# A minibinder against the methionine-centred face of a molybdopterin-binding oxidoreductase

An exposed methionine marked this site on a molybdopterin-binding oxidoreductase from Actinomycetes. It projected from a β-sheet, with small hydrophobic residues beside it and charged ones around the rim. Every structure and binding outcome described here came from computation, and none was tested in the laboratory.

Target sequence: MRRSWAQRAPVKTQSRIDTPRPFSQRPAGPVAVAGVAWAQHRGIARVEVRADGGPWREARLGAADGVDTWRHWMWPWEAPPGRHTLEVRATDGRGEVQPERRTGTLPDGATGWHSVTVDVRA

Starting minibinder, 86 residues: RLYEAVRRRLAELGVRPPPSVDPARLVEEALRTGEFAAKTWTAPDGTRVLLVVYEEDRGLLVVMVQEEPADPSAEGSLDAFTVPIN

The two are predicted to dock like this:
Amino acid sequence: MRRSWAQRAPVKTQSRIDTPRPFSQRPAGPVAVAGVAWAQHRGIARVEVRADGGPWREARLGAADGVDTWRHWMWPWEAPPGRHTLEVRATDGRGEVQPERRTGTLPDGATGWHSVTVDVRA
Amino acid sequence: RLYEAVRRRLAELGVRPPPSVDPARLVEEALRTGEFAAKTWTAPDGTRVLLVVYEEDRGLLVVMVQEEPADPSAEGSLDAFTVPIN
Repeated sequence: MRRSWAQRAPVKTQSRIDTPRPFSQRPAGPVAVAGVAWAQHRGIARVEVRADGGPWREARLGAADGVDTWRHWMWPWEAPPGRHTLEVRATDGRGEVQPERRTGTLPDGATGWHSVTVDVRA
Repeated sequence: RLYEAVRRRLAELGVRPPPSVDPARLVEEALRTGEFAAKTWTAPDGTRVLLVVYEEDRGLLVVMVQEEPADPSAEGSLDAFTVPIN
């Protein structure tokens, strides 16, 4: 990770939902919500996911391979029928939680919560 | 080769799917649909195992194994690895 122009910028915490894909259609029931999170030099302490503005639920993190590597995470979700918005946020190793909105971020960093809309059929 | 790499990495993790779960078919399903494919089973010791496969945007196959022991006081785990799609 120390090989790009992004390495000169202040460290930003990032999190992303990689599955389900945006606007995908899925049957109701078990859904694996998964992705990555990263905080350069600080590591990731926690990743949380919520549906439809509800309570934040802690996702399980995969094993760390050092503080500067992307952390895979997964949250098993029992999806009810309907259209849902999933959001993810990360807390870094210093206890700082990603802000909901991007404010004053560098062009190469994203600091707000990532979200994905999913359509769940009965 | 992709399937052999996935099978080797699962074996290294000690993951032994039952005959009803074929990791190669999960990989095929994930690649065909562009979405995750998953199977769950109960290991002989009562541990619930969830195997998930999906493709990241950059041509990497992600394989995740979540284990939840039958004993609720025991800590569950998540193992993940990636394999390049060639």

Binder residues L50, V52, M64, Q66 and L78 all packed against that methionine, target M74. Each variant was made from the incumbent, the best design up to that point, and compared with it.

## The central patch and its bordering loops

The first variant changed F to L at position 36 and L to V at position 78. Binder F36, in a loop, had rested on target T19, R26, V31 and A32, and L78, in strand 4, on target R60, L61, G62, W73 and M74. Predicted binding was about the same, and the starting design stayed. The pose differed, however: binder L36 now met target R60, W73 and M74 and formed a backbone hydrogen bond with L61, while binder V78 lay on target P30. The tie therefore said little about smaller side chains in the original arrangement.

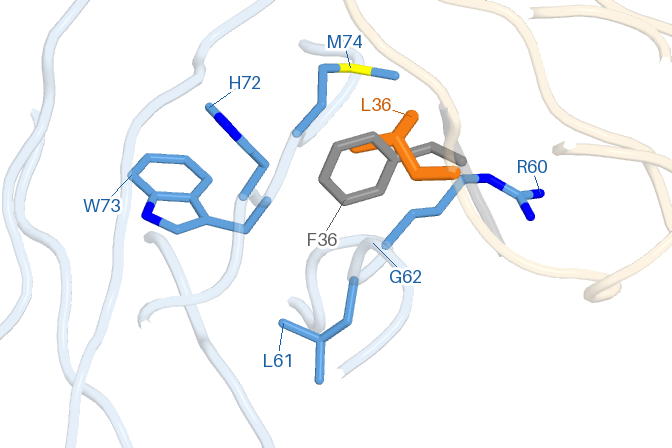
F to L at position 36 near target R60, W73 and M74, with the old binder laid onto the new pose (old side chain gray, new orange, target blue). The close-ups each come from a single predicted structure, whose polar contacts are dashed; the description keeps to bonds found in a majority of the models.

Next came Q to D at position 66 and G to D at position 76. Binder Q66 had packed on target M74, and the G76 backbone had hydrogen-bonded to target R60. This variant was predicted to bind far worse, with no reliable pose. A carboxylate may suit the methionine poorly, or the loop may need glycine's flexibility.

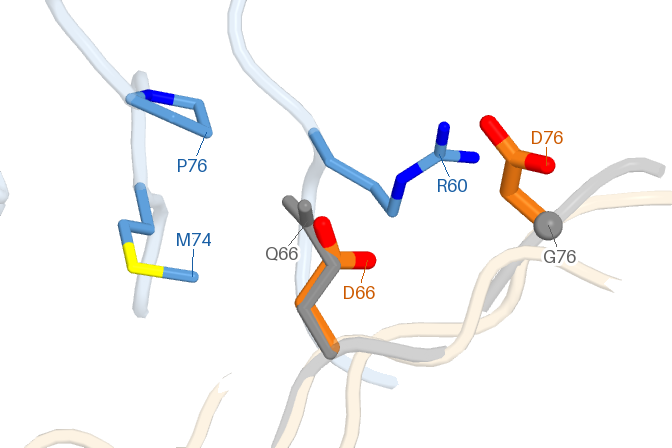
The aspartate edits at 66 and 76, overlaid on the incumbent's pose near target R60, M74 and P76.

F to A at position 36 was paired with Y to R at position 54. Both binder rings had touched target T19, with Y54 also covering D18 and A34. Much worse binding was predicted, and the placement was uncertain. Losing both aromatic surfaces plausibly cost too much packing.

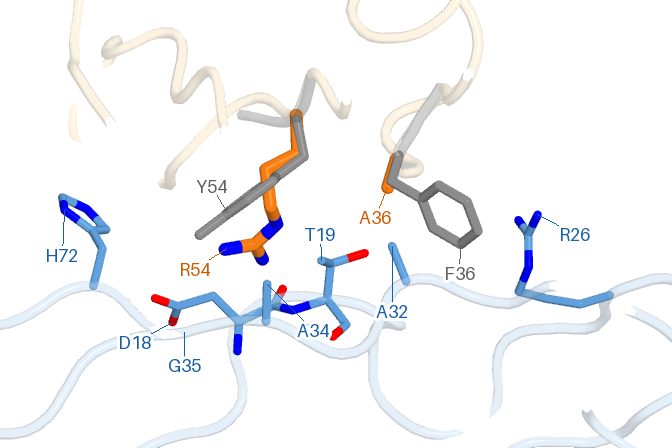
The edits at 36 and 54, overlaid on the incumbent's pose near target D18, T19 and A32.

Another variant combined F to Y at position 36, the ring over target V31 and A32, with E to D at position 68, which had formed a salt bridge to target R60. It was predicted to bind far worse and had no dependable pose. Aspartate might have been too short to reach the arginine, though neither edit was made alone.

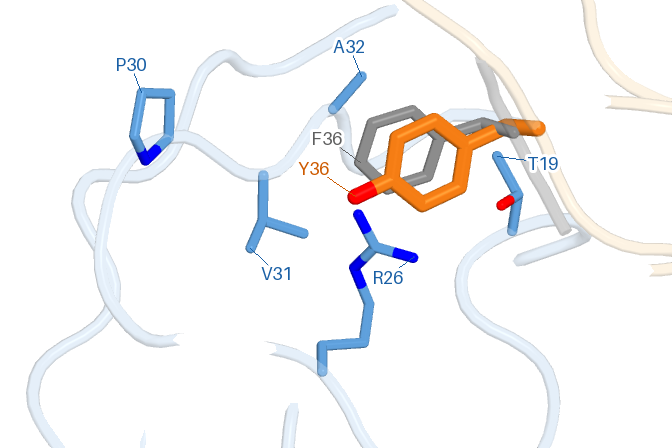
F to Y at position 36, overlaid on the incumbent's pose near target R26, V31 and A32.

Q to Y at position 66 and A to H at position 80 enlarged the binder residues lying on target M74 and H72, respectively. Predicted binding was much worse. No clear pose emerged, so crowding between the sheets remained only a possible cause.

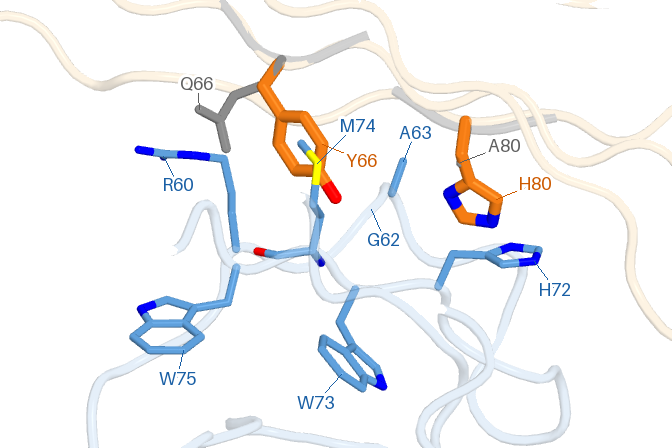
The edits at 66 and 80, overlaid on the incumbent's pose near target H72 and M74.

## Between the sheet and the charged rim

D to E at position 57 lengthened the binder's salt-bridge partner for target R21, while L to E at position 78 replaced the leucine against target W73 and M74. The pair was predicted to bind worse, and its position on the target was unresolved. Burying a charge among greasy side chains seemed the likelier penalty.

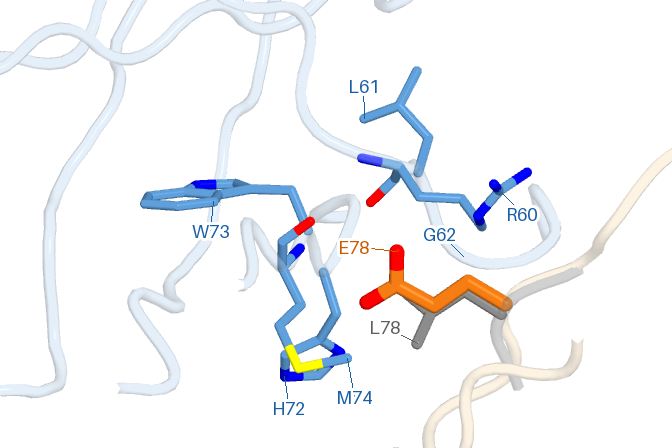
L to E at position 78, overlaid on the incumbent's pose near target R60, W73 and M74.

F to L at position 36 returned, now with E to F at position 56. Binder F36 had spanned target T19, R26, V31 and A32, while E56 had formed a salt bridge with target R16 but sat near the like-charged D18. Worse binding was predicted. Binder L36 kept only T19 and A32, F56 packed on R16 and D18, and V52 lost A32. New hydrogen bonds, from binder Y54 to target D18 and between the backbones of binder L78 and target A63, apparently did not compensate, nor did binder Q66 reaching R60.

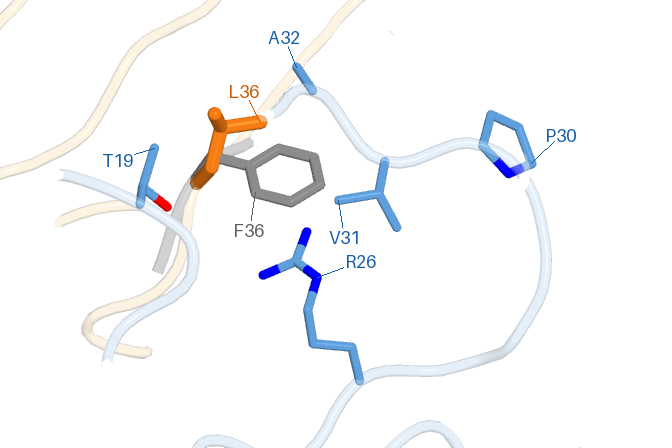
F to L at position 36 beside target T19, R26, V31 and A32.

Q to M at position 66, against target M74, came with T to Y at position 82, which had only grazed target H72. This variant was predicted to bind far worse and could not be placed with confidence. Methionine would seem a natural partner for M74, and the contacts offered no explanation.

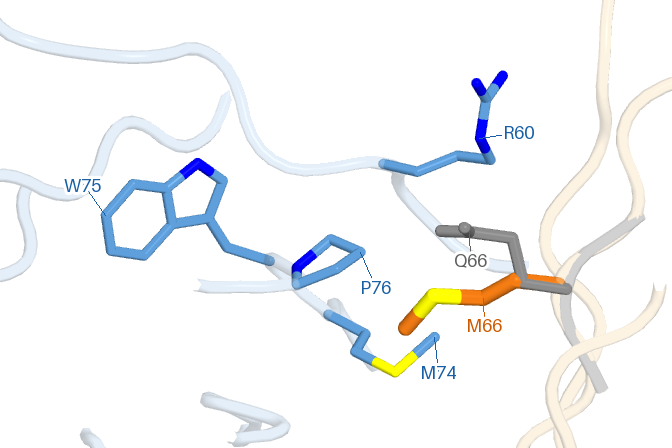
Q to M at position 66, overlaid on the incumbent's pose near target M74 and P76.

Y to L at position 54 and M to V at position 64 shrank the binder residues that shared target A34; M64 had also touched target H72, W73 and M74. Binding was predicted to be much worse, with no settled pose. The shorter side chains may have left a gap over the small alanine.

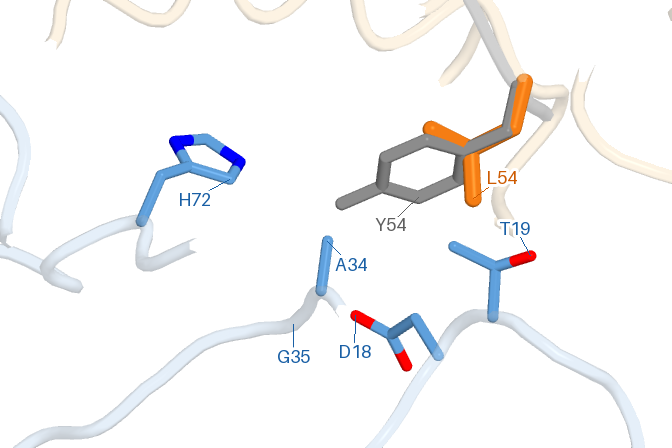
Y to L at position 54, overlaid on the incumbent's pose near target D18, T19 and A34.

## The rim around target R16 and D18

E to D at position 56 and E to Q at position 68 altered the binder's partners for target R16 and R60. The prediction was far worse binding, without a trustworthy pose. Aspartate kept a negative charge near target D18, and glutamine could not form the R60 salt bridge; either might have mattered.

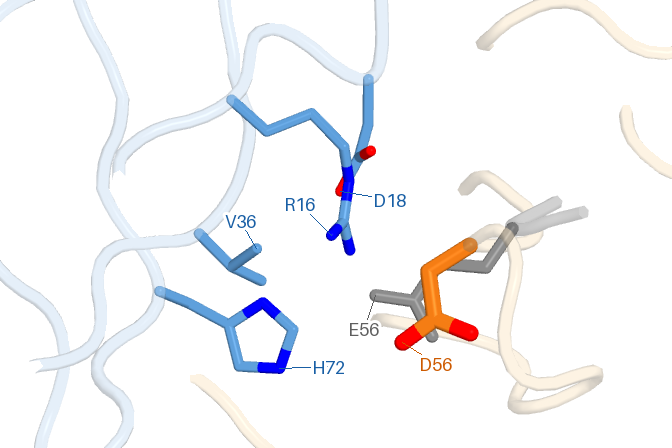
E to D at position 56 near target R16 and D18.

E to Q at position 35, which had packed on target R21, accompanied E to I at position 56, between target R16 and D18. This variant was predicted to bind far worse, its pose again doubtful. Isoleucine may have fitted poorly between charged neighbours.

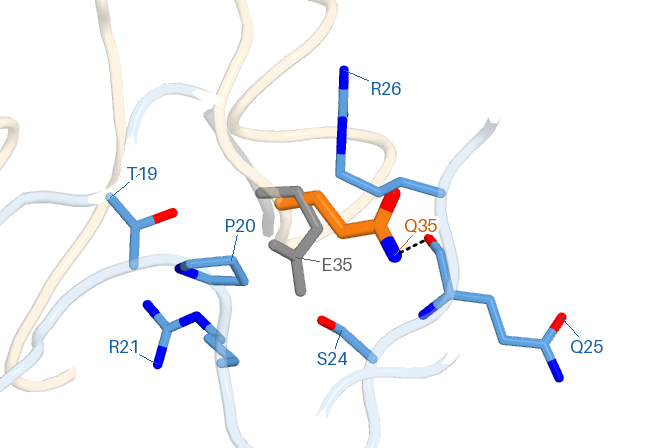
E to Q at position 35 near target R21, S24 and R26.

T to R at position 40 changed a strand 1 residue with no steady target contact, and E to K at position 56 reversed the charge facing target R16 and D18. The variant was predicted to bind better and became the incumbent, carrying both edits forward. Binder K56 packed on D18 and formed a salt bridge with it, Y54 gained a hydrogen bond to D18, and R40 merely brushed target P76. Turning repulsion from D18 into attraction was the likeliest reason, although the lysine was not isolated.

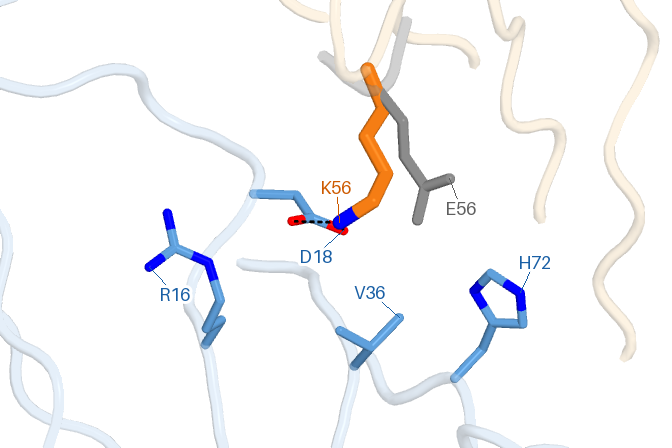
E to K at position 56 near target R16, D18 and H72.

## The surface around target R21 and R26

F to Y at position 36, over target V31 and A32, was now joined by L to I at position 78, against target W73 and M74. Far worse binding was predicted, and no convincing pose was found. Isoleucine branches close to the backbone and may not have fitted the leucine's place.

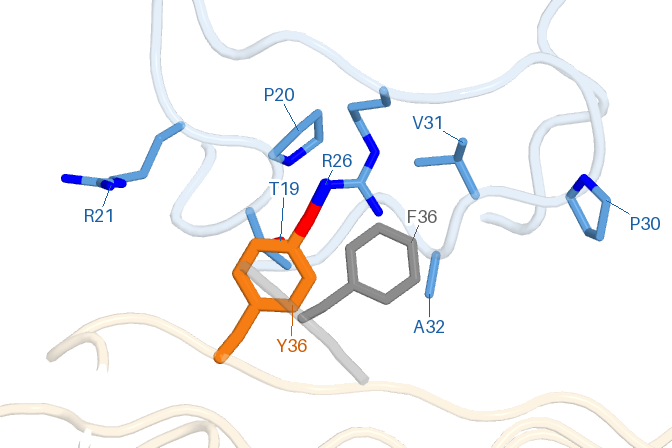
F to Y at position 36 near target T19, R26 and A32.

E to N at position 35 and F to W at position 36 changed adjacent loop residues. In the incumbent, E35 only skimmed target R21, S24 and R26, while F36 kept its original contacts. The variant was predicted to bind worse. Its pose shifted: binder W36 packed on target R60 to G62 and H72 to M74, hydrogen-bonding to the L61 backbone, and N35 grazed R60. The larger ring perhaps did not fit the original site.

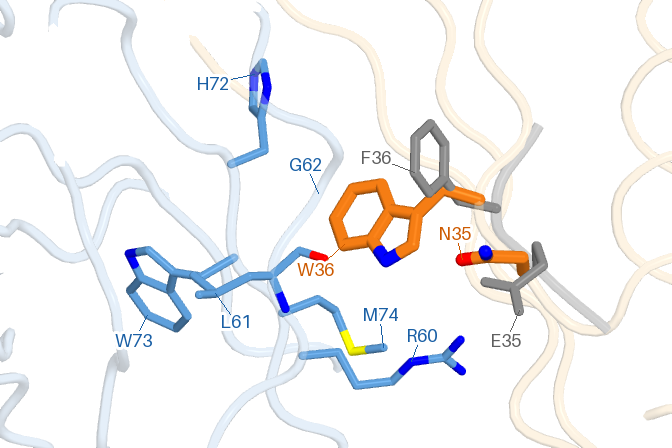
The edits at 35 and 36 near target R60, W73 and M74, with the old binder laid onto the new pose.

E to Q at position 35, in light contact with target R26, was combined with K to R at position 56, the partner of target D18. Predicted binding was essentially unchanged, and the incumbent stood. Binder Q35 hydrogen-bonded to R26 and the backbone of target Q25. Binder R56 kept the salt bridge and hydrogen-bonded to target H72, but its closeness to positive R16 may have offset these gains.

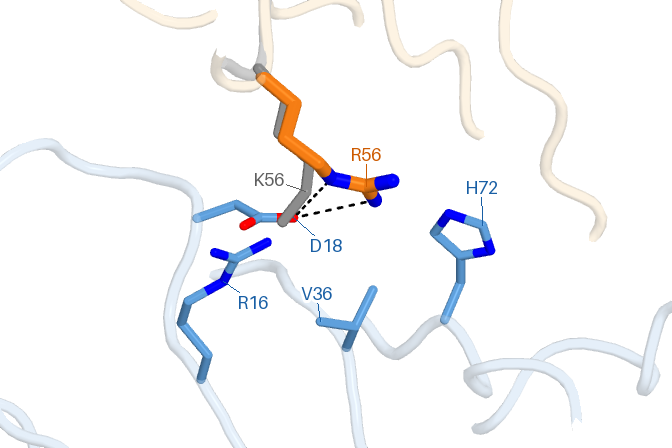
K to R at position 56 near target R16, D18 and H72.

E to R at position 55 and E to S at position 75 removed acids that had lightly touched target R21 and R60, respectively. This variant was predicted to bind far worse. Neither new residue held a steady contact, though binder V62 gained packing on target H72. The contacts hardly explained so large a loss, but longer-range attraction to the arginines may have weakened.

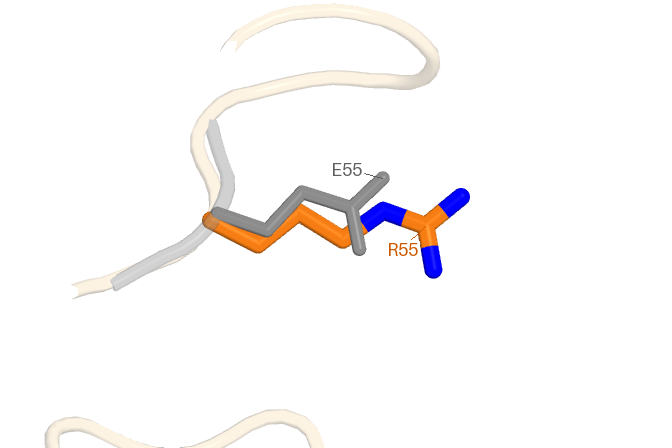
E to R at position 55, with no target residue close enough to be drawn.

L to M at position 26, a helix 2 residue without steady target contact, came with F to Y at position 36, on target T19, R26, V31 and A32. Better binding was predicted, and both edits were kept. Binder Y36 preserved that packing and added hydrogen bonds to R26 and the A32 backbone; M26 made no steady contact, and M64 lost target W73. The hydroxyl probably helped. The earlier tyrosine variants may thus have suffered from their edits at 68 and 78, though a contribution from M26 could not be excluded.

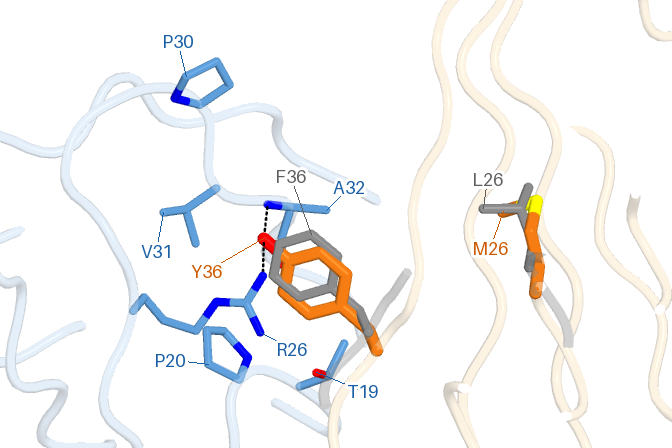
The edits at 26 and 36, with target T19, R26, V31 and A32.

## What the site asked of a binder

That last variant was the best overall, with M26, Y36, R40 and K56 replacing the starting residues. It was predicted to bind far better than the starting design, through a confidently modelled interface.

Final sequence: RLYEAVRRRLAELGVRPPPSVDPARMVEEALRTGEYAAKRWTAPDGTRVLLVVYEKDRGLLVVMVQEEPADPSAEGSLDAFTVPIN

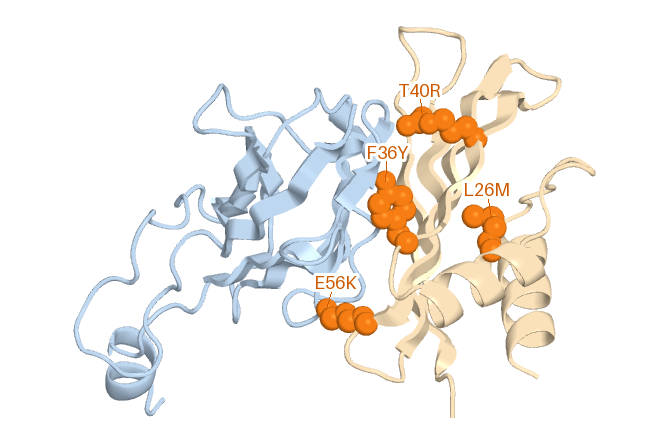
The final complex, with the target pale blue, the binder pale orange and side chains that differ from the start as orange spheres.

The predictions favored a largely hydrophobic centre, with binder L50, V52, M64, Q66 and L78 around target M74, and a small A80 against H72. They favored tyrosine at 36, packing on target V31 and A32 while hydrogen-bonding to R26, and tyrosine at 54 with lysine or arginine at 56 to engage target D18. Near the target's arginines, they favored keeping the binder's acids at 55, 68 and 75, along with the backbone hydrogen bonds from G34 and E55 to R21 and from G76 to R60.

Since all edits came in pairs, the warnings were tentative. The predictions argued against acidic or hydrophobic residues at 56, charge or β-branching at 78, alanine or tryptophan at 36, and replacing Y54, M64 or Q66.